# Substitutions in a minibinder against the regulator RutR

The target was RutR from Aliiroseovarius, a transcriptional regulator of the helix-turn-helix type.

Target sequence: MATKGIQSRNRQEITARILTAAERVFAEFGYAGASISRIAAQAGIPKSNVVYYFETKELLYRRVVGEIFDIWRAAADSITVDNDPIRALGDYIDTKLDLARTRPYGSKVWANEIIQRAPIVQDYLEDELRSWTEDRIIVIEAWIEHGQIRPISARHLLYAIWATTQHYADFTHQITTLNEGVELTNRQWDDTKTAVKDLLLRGVEKHGGA

Starting minibinder, 69 residues: GRFPIEFDSPEEAEAWFEKFLKKVEKNELDESKKNGKSPEETKAGLDQVKKEEKQFRKDLMAEVEEQLQ

Backbone model:
């Protein structure tokens, strides 16, 4: 029992290293430009071990996409009927921007895939993303029904949050270039969170300031 | 562990390994062709893969024997 737990942890560590390396390689070179050899080199792991755990570039790519979606799903944990809407949406925006800052490669992999009309992961759009989106819309519509926020399109609110937050991951080079060639500082990230929440949540708050 | 696949015998593990090494070597050759590698570079890549396969086999067979005892 203890030996099986240690072996499982070792397997998890190796596969995590491969997935992290693969995410970066896919983001930098695209699916077509990536190779198992580049991923193995990036991970510091023999090619044979990468093939053993993932078999093909396509299966590895799908695992990378699955990991990205899992992280994005968890980022929305605050969006539940029991939470205050403004706080929940603000926490979601904050978490999405934190992910854009700390894990931009995952967002870039997704963006590149979707821009190309999802040649490999169309099923994630039709099953995982659709289901997740519909579940979040139900929560936002419940908030509207209960009079907690003003009536707005839940779908467009989600799209606006995604577009605004993911911009800071998907277009990192543009952001840096427009910031005198340097990465955003901690203060600039804090300013970004404040600005994005202000712009997006002002349209959600009930009119009248009380 | 390093080997999530379990085998009923060392013979089964060796048969699986023979199919596995063909897959790894095919991937190396396919990637070498795609990337326009010279014959010398391709041979070097295959030699490295074969070295890795020898170590992989040793680790696999040691684990299989331990599990079956």
């Amino acid at each position: 029992m203890a030996t099986k737990g240690i072996q499982s942890r070792n397997r998890q560590e190796i596969t995590a290293r491969i997935l992290t390396a693969a995410e970066r390689v896919f983001a930098e070179f695209g699916y077509a430009g990536a190779s198992i050899s580049r991923i193995a080199a990036q991970a510091g792991i023999p090619k044979s071990n990468v093939v053993y755990y993932f078999e093909t570039k396509e299966l590895l790519y799908r695992r990378v996409v699955g990991e990205i979606f899992d992280i994005w799903r968890a980022a929305a944990d605050s969006i539940t009927v029991d939470n205050d809407p403004i706080r929940a949406l603000g926490d979601y925006i904050d978490t999405k921007l934190d992910l854009a800052r700390t894990r931009p490669y995952g967002s870039k992999v997704w963006a590149n895939e979707i821009i190309q009309r999802a040649p490999i992961v169309q099923d994630y759009l039709e099953d995982e993303l659709r289901s997740w989106t519909e579940d979040r819309i139900i929560v936002i519509e419940a908030w509207i029904e209960h009079g907690q926020i003003r009536p707005i399109s839940a779908r467009h609110l989600l799209y606006a949050i995604w577009a605004t937050t993911q911009h800071y991951a998907d277009f990192t080079h543009q952001i840096t270039t427009l910031n005198e060639g340097v990465e955003l500082t901690n203060r600039q990230w804090d300013d970004t969170k404040t600005a994005v929440k202000d712009l997006l949540l002002r349209g959600v708050e009930k009119h009248g300031g009380a | 562990g390093r080997f999530p696949i379990e085998f009923d015998s060392p013979e089964e593990a060796e048969a699986w390994f023979e199919k596995f090494l063909k897959k790894v070597e095919k991937n190396e050759l396919d990637e070498s062709k795609k990337n326009g590698k010279s014959p010398e570079e391709t041979k070097a890549g295959l030699d490295q893969v074969k070295k890795e396969e020898k170590q992989f086999r040793k680790d696999l067979m040691a684990e299989v024997e331990e599990q079956l005892q």

The site on the target was mostly helical. It included Arg11, the stretch from Ala32 to Ser37, and the stretch from Pro46 to Tyr53, where charged Lys47 preceded hydrophobic Val51 and aromatic Tyr52. The binder met this surface with an N-terminal loop and two helices.

Each step made substitutions in the best design so far, called the current lead, and was compared with it. All structures and binding effects here were computed, so experiments might show something different.

## Step 1: K23R/F56Q/E63R

Binder Lys23, in helix 1, rested against target Val51. In helix 2, Phe56 lay against target Tyr52 and Glu63 grazed target Gln7. Replacing all three gave a predicted loss, and the variant could not be placed reliably on the target. Removing the aromatic ring beside Tyr52 was a plausible cause, but the three effects could not be separated.

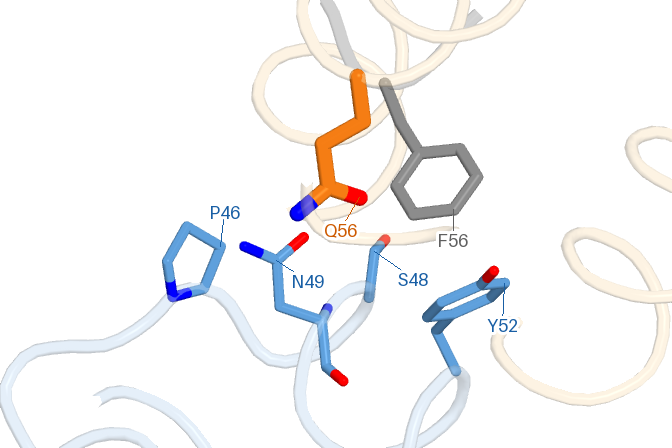
F56Q overlaid on the earlier pose near target Pro46, Ser48, Asn49 and Tyr52, with the old side chain gray, the new one orange and target residues blue. Throughout, dashed lines are the polar contacts of just the one model drawn; the text counts only contacts that most of the models share.

## Step 2: P4D

Pro4, in the binder's loop, touched target Arg11 and Tyr52. With aspartate there, the design was predicted to bind better and became the current lead. Asp4 stayed against Arg11, formed a salt bridge with it, and made a backbone hydrogen bond to Tyr52. Either the negative charge or the backbone NH, which proline lacks, could have helped.

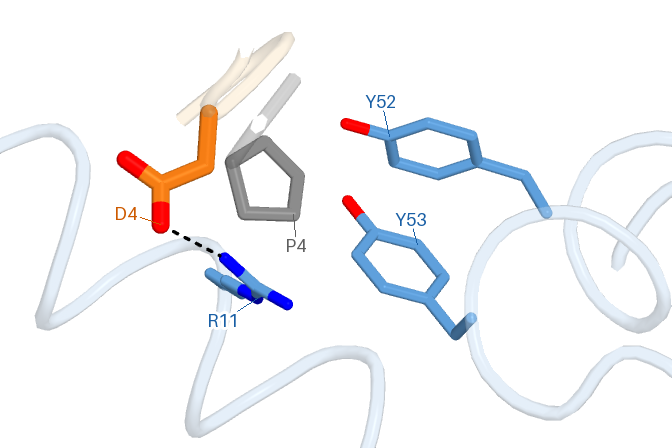
P4D with target Arg11, Tyr52 and Tyr53.

## Step 3: E31I

Glu31, in binder helix 1, lay against target Ser35 and Ile36. It hydrogen-bonded to the backbone of Ile36 and Ser37 and to the Ser37 side chain, and formed a salt bridge with target Lys47. Isoleucine brought a large predicted loss, with no dependable model of the complex. A hydrocarbon side chain can make none of those polar bonds, which probably explained the result.

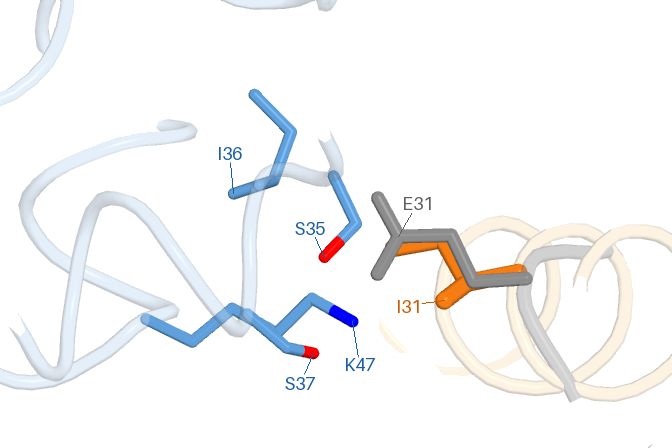
E31I overlaid on the earlier pose, with target Ser35, Ile36, Ser37 and Lys47.

## Step 4: K23H

Binder Lys23, which leaned on target Val51, was now changed alone. Predicted affinity was lower. His23 hydrogen-bonded to the backbone of target Glu55 but left Val51, and binder Asn27 lost its contact with target Ile36. The new bond apparently did not repay the lost packing.

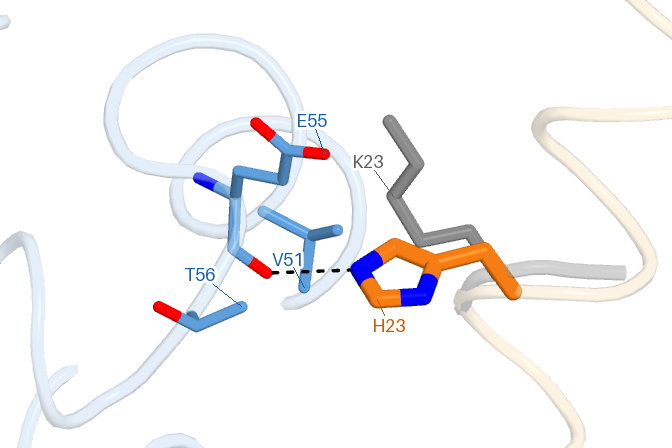
K23H with target Val51, Glu55 and Thr56.

## Step 5: D4P/I5K/E52D

In the binder's loop, Asp4 bonded to target Arg11 and Tyr52, while Ile5 only brushed Tyr52. Glu52, in helix 2, touched target Pro46 and hydrogen-bonded to the backbone of target Lys47. The predicted effect of the three substitutions was negative.

Pro4 gave up the salt bridge and backbone bond, and Lys5 remained marginal. Asp52, one carbon shorter than glutamate, still touched Pro46 but no longer bonded to Lys47. The missing polar bonds may have outweighed the packing gained by binder Val24 and Phe56.

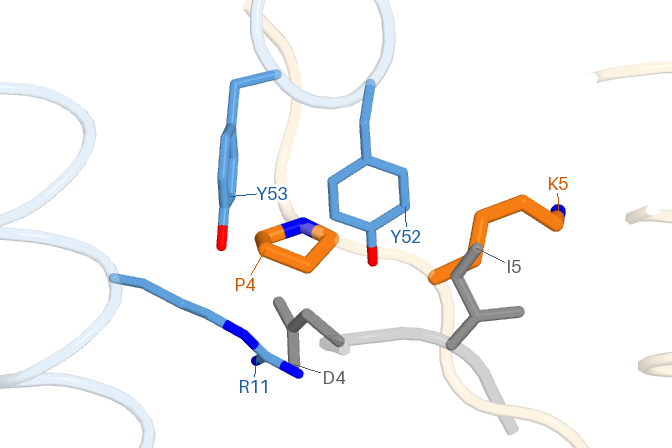
D4P and I5K with target Arg11, Tyr52 and Tyr53.

## Step 6: A62K

Ala62, in binder helix 2, had no consistent contact with the target. Lysine left predicted affinity essentially unchanged and was not kept. It found no steady partner either, as expected for a position outside the interface, although binder Lys23 lost its contact with target Val51.

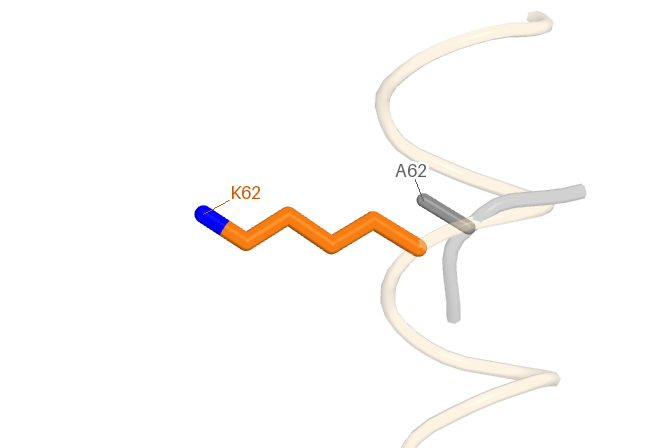
A62K, with no target residue near enough to draw.

## Step 7: R2L/F3L/E63K

The backbone of binder Arg2 hydrogen-bonded to target Tyr53, and its loop neighbor Phe3 sat against target Tyr52. In the current lead, Glu63 hydrogen-bonded to target Gln7. Together the substitutions were predicted to weaken binding.

Leu2 kept the backbone bond and added contacts with target Ile14 and Asn49, Leu3 still touched Tyr52, and Lys63 lost Gln7. The missing ring or hydrogen bond might have mattered, but this step alone could not assign the cost.

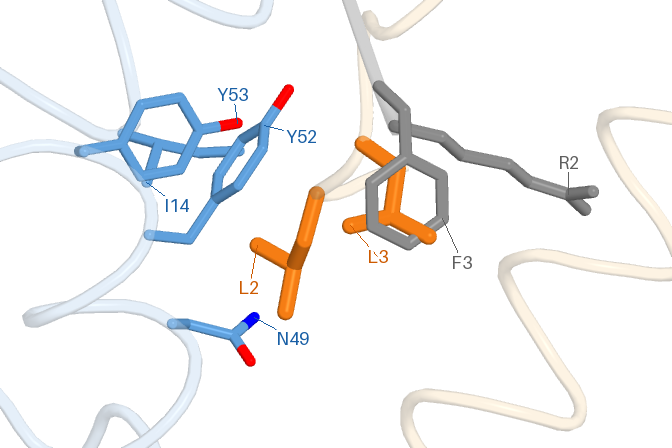
R2L and F3L with target Ile14, Asn49, Tyr52 and Tyr53, the old binder overlaid on the new pose.

## Step 8: V24L

Val24, in binder helix 1, nestled against target Ser48 and Val51. The leucine variant was predicted to bind far worse, and its placement was uncertain. Leucine is also hydrophobic but reaches farther, so the space here was probably too tight for it.

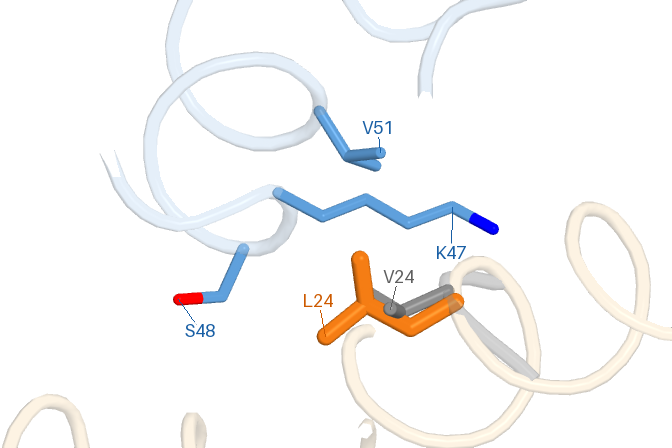
V24L with target Lys47, Ser48 and Val51.

## Step 9: I5H

Ile5, in the binder's loop, made only glancing contact with target Tyr52. The predicted effect of histidine was neutral, so isoleucine stayed. His5 both lay against Tyr52 and hydrogen-bonded to it. Such a bond may gain little when it replaces bonds to water.

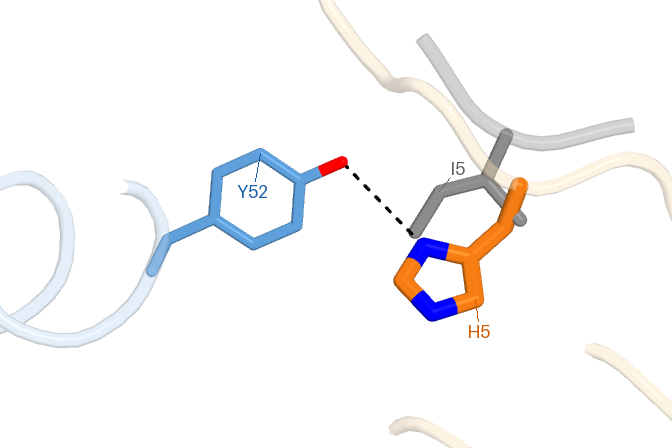
I5H with target Tyr52.

## Step 10: E31A

Alanine replaced binder Glu31, the polar partner of target Ile36, Ser37 and Lys47. Predicted affinity was much lower, and no reliable binding arrangement emerged. Since a small side chain fared as poorly as bulky isoleucine, the missing carboxylate was a likelier cause than crowding.

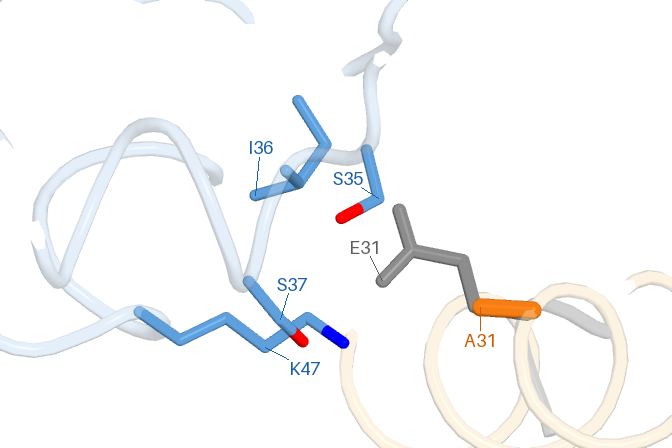
E31A overlaid on the earlier pose, with target Ser35, Ile36, Ser37 and Lys47.

## Step 11: K23Q/E31I/K34Q

Three residues of binder helix 1 changed together. Lys23 touched target Val51, Glu31 held its polar network, and Lys34 hydrogen-bonded to the backbone of target Ala32 while lying near the like charge of target Lys57. A large predicted loss followed, without a trustworthy complex. E31I alone had been enough for such a loss, and any relief of repulsion at position 34 evidently did not rescue it.

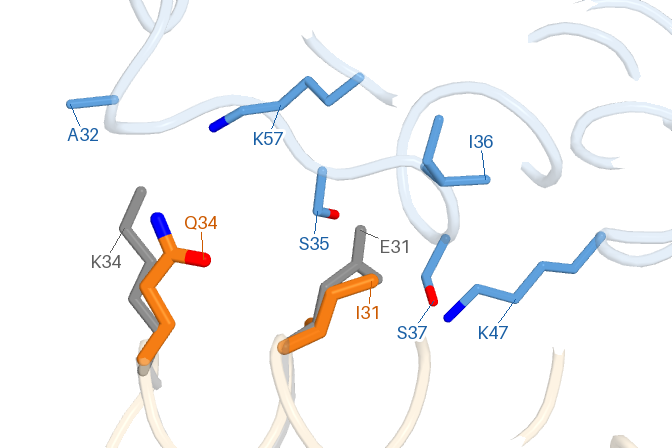
E31I and K34Q overlaid on the earlier pose, with target Ala32, Ser35, Ile36, Ser37, Lys47 and Lys57.

## Step 12: F56Y

Binder Phe56 rested on target Tyr52, and tyrosine added just a hydroxyl to its ring. This was predicted to weaken binding greatly, leaving the binder's position unresolved. The hydroxyl may have been crowded, or buried without a partner. A preference for a nonpolar ring would also fit the glutamine variant in step 1.

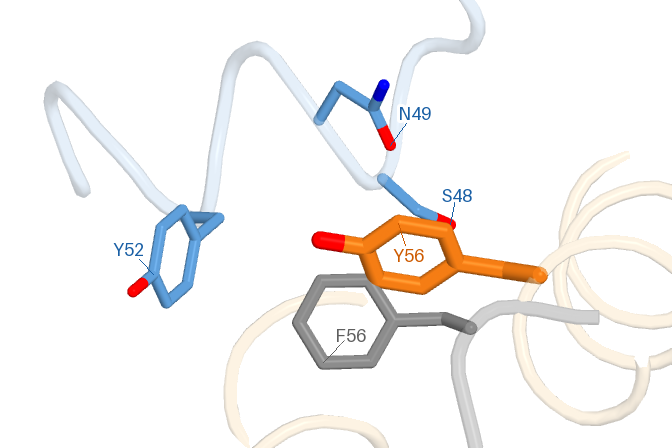
F56Y with target Ser48, Asn49 and Tyr52.

## Step 13: E28V

Glu28, in binder helix 1, formed a salt bridge with target Lys47 and a hydrogen bond to target Ser37. With valine, the predicted effect was strongly negative and the complex could not be modelled with confidence. Glu28 and Glu31, about one helical turn apart, shared these partners, and both carboxylates appeared to be needed.

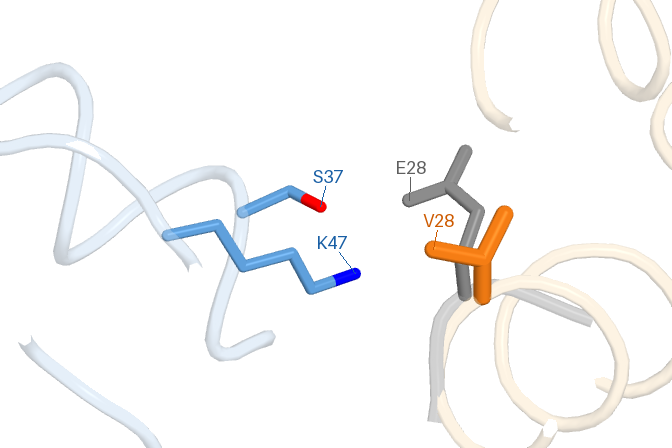
E28V overlaid on the earlier pose, with target Ser37 and Lys47.

## Step 14: D4I

Binder Asp4 paired with target Arg11 through its charge and with target Tyr52 through its backbone. The isoleucine variant was predicted to bind about as well, and aspartate was retained.

Ile4 touched target Arg11 and Tyr53 and kept the backbone bond, while binder Ile5 gained its own backbone bond to Tyr52. The salt bridge thus seemed replaceable. The advantage over proline more likely lay in the backbone bonding that aspartate and isoleucine shared.

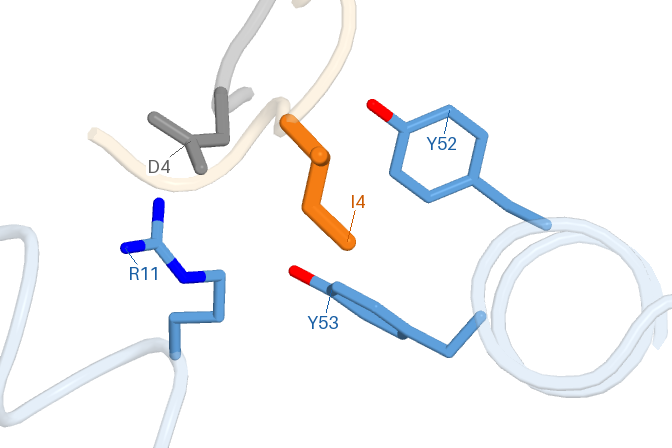
D4I with target Arg11, Tyr52 and Tyr53.

## Step 15: R2L

Binder Arg2, whose backbone bonded to target Tyr53, was this time replaced alone. The result was a large predicted gain, and the variant became the current lead.

Leu2 kept that bond, and the backbones of binder Gly1 and Phe3 gained hydrogen bonds to target Arg11, although Asp4 lost its salt bridge. Binder Phe56 also met target Ser48. Removing a positive charge may have let the loop settle against Arg11. Since step 7 began from the same design, its predicted loss now pointed to F3L, E63K or both.

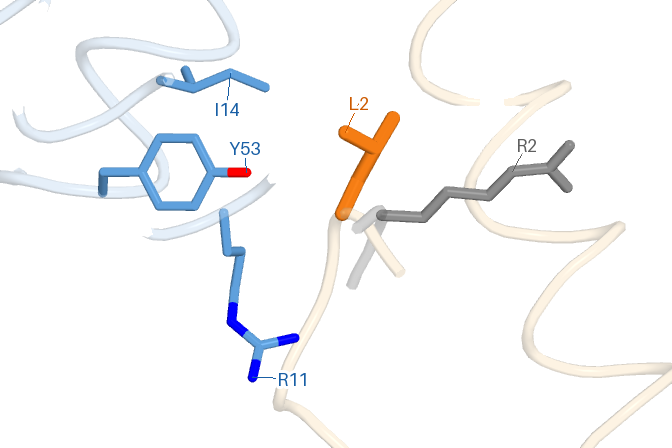
R2L with target Arg11, Ile14 and Tyr53.

## Step 16: E6K/N35F/E53L

Binder Glu6 in the loop, Asn35 in helix 1 and Glu53 in helix 2 all lacked lasting contact with the target. Changing them was predicted to strengthen binding, and all three substitutions entered the current lead.

Phe35 lay against target Gly33 and Ser35, Leu53 met target Ser48, and Lys6 remained unengaged. Binder Phe56 lost a contact with target Asn49. Added nonpolar packing was the likely benefit, although no substitution was tested separately.

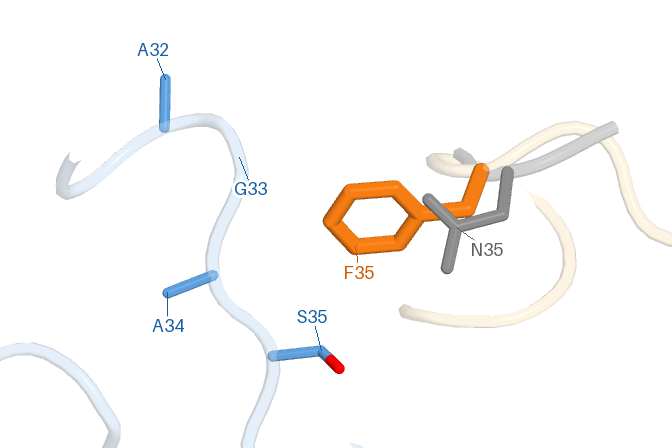
N35F with target Ala32, Gly33, Ala34 and Ser35.

## Step 17: V49M

Val49, in binder helix 2, just reached target Lys47. Methionine gave lower predicted affinity and was not kept. Met49 made no stable target contact, and three binder contacts disappeared: Glu28 with target Ser37, Glu31 packing with target Ile36, and Leu53 with target Ser48. The longer side chain may have disturbed its neighbors.

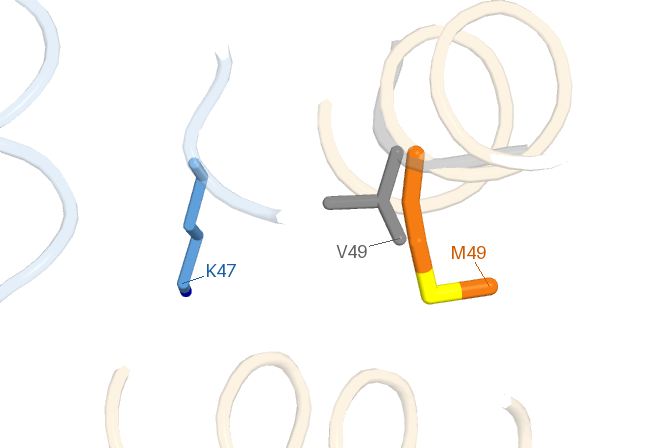
V49M with target Lys47.

## The resulting design and what the target favors

The best design was that of step 16, carrying R2L/P4D/E6K/N35F/E53L. It was predicted to bind far better than the start, and its interface was modelled with confidence.

Final sequence: GLFDIKFDSPEEAEAWFEKFLKKVEKNELDESKKFGKSPEETKAGLDQVKKELKQFRKDLMAEVEEQLQ

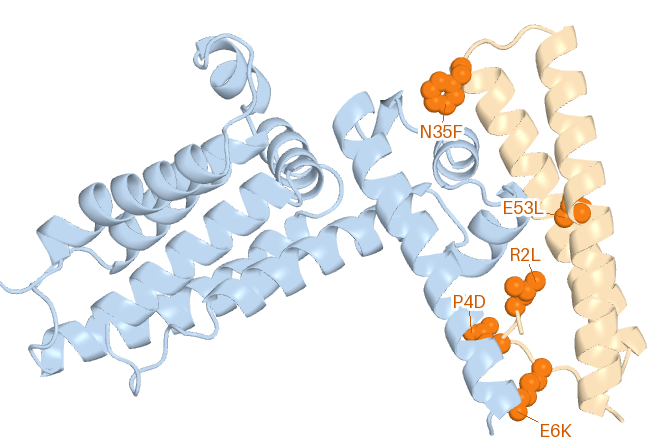
The whole final complex, with the target pale blue, the binder pale orange and side chains that differ from the start as orange spheres.

The predictions favored glutamates at binder positions 28 and 31, facing target Ser37 and Lys47. Beside this polar center they favored closely fitted nonpolar side chains: Val24 against target Ser48 and Val51, and Phe56 against target Tyr52. Binder Trp16 and Phe20 also covered Tyr52 but were never varied. Lysine was preferred to histidine at position 23. Support for binder Phe3, Phe35, Glu52 and Leu53 came only from combined substitutions and was less certain.

In the binder's loop, the predictions favored backbone hydrogen bonds to target Arg11, Tyr52 and Tyr53, with leucine at position 2 and aspartate or isoleucine rather than proline at position 4. They argued against nonpolar replacements for the two central glutamates, longer side chains at positions 24 and 49, and an added hydroxyl at position 56.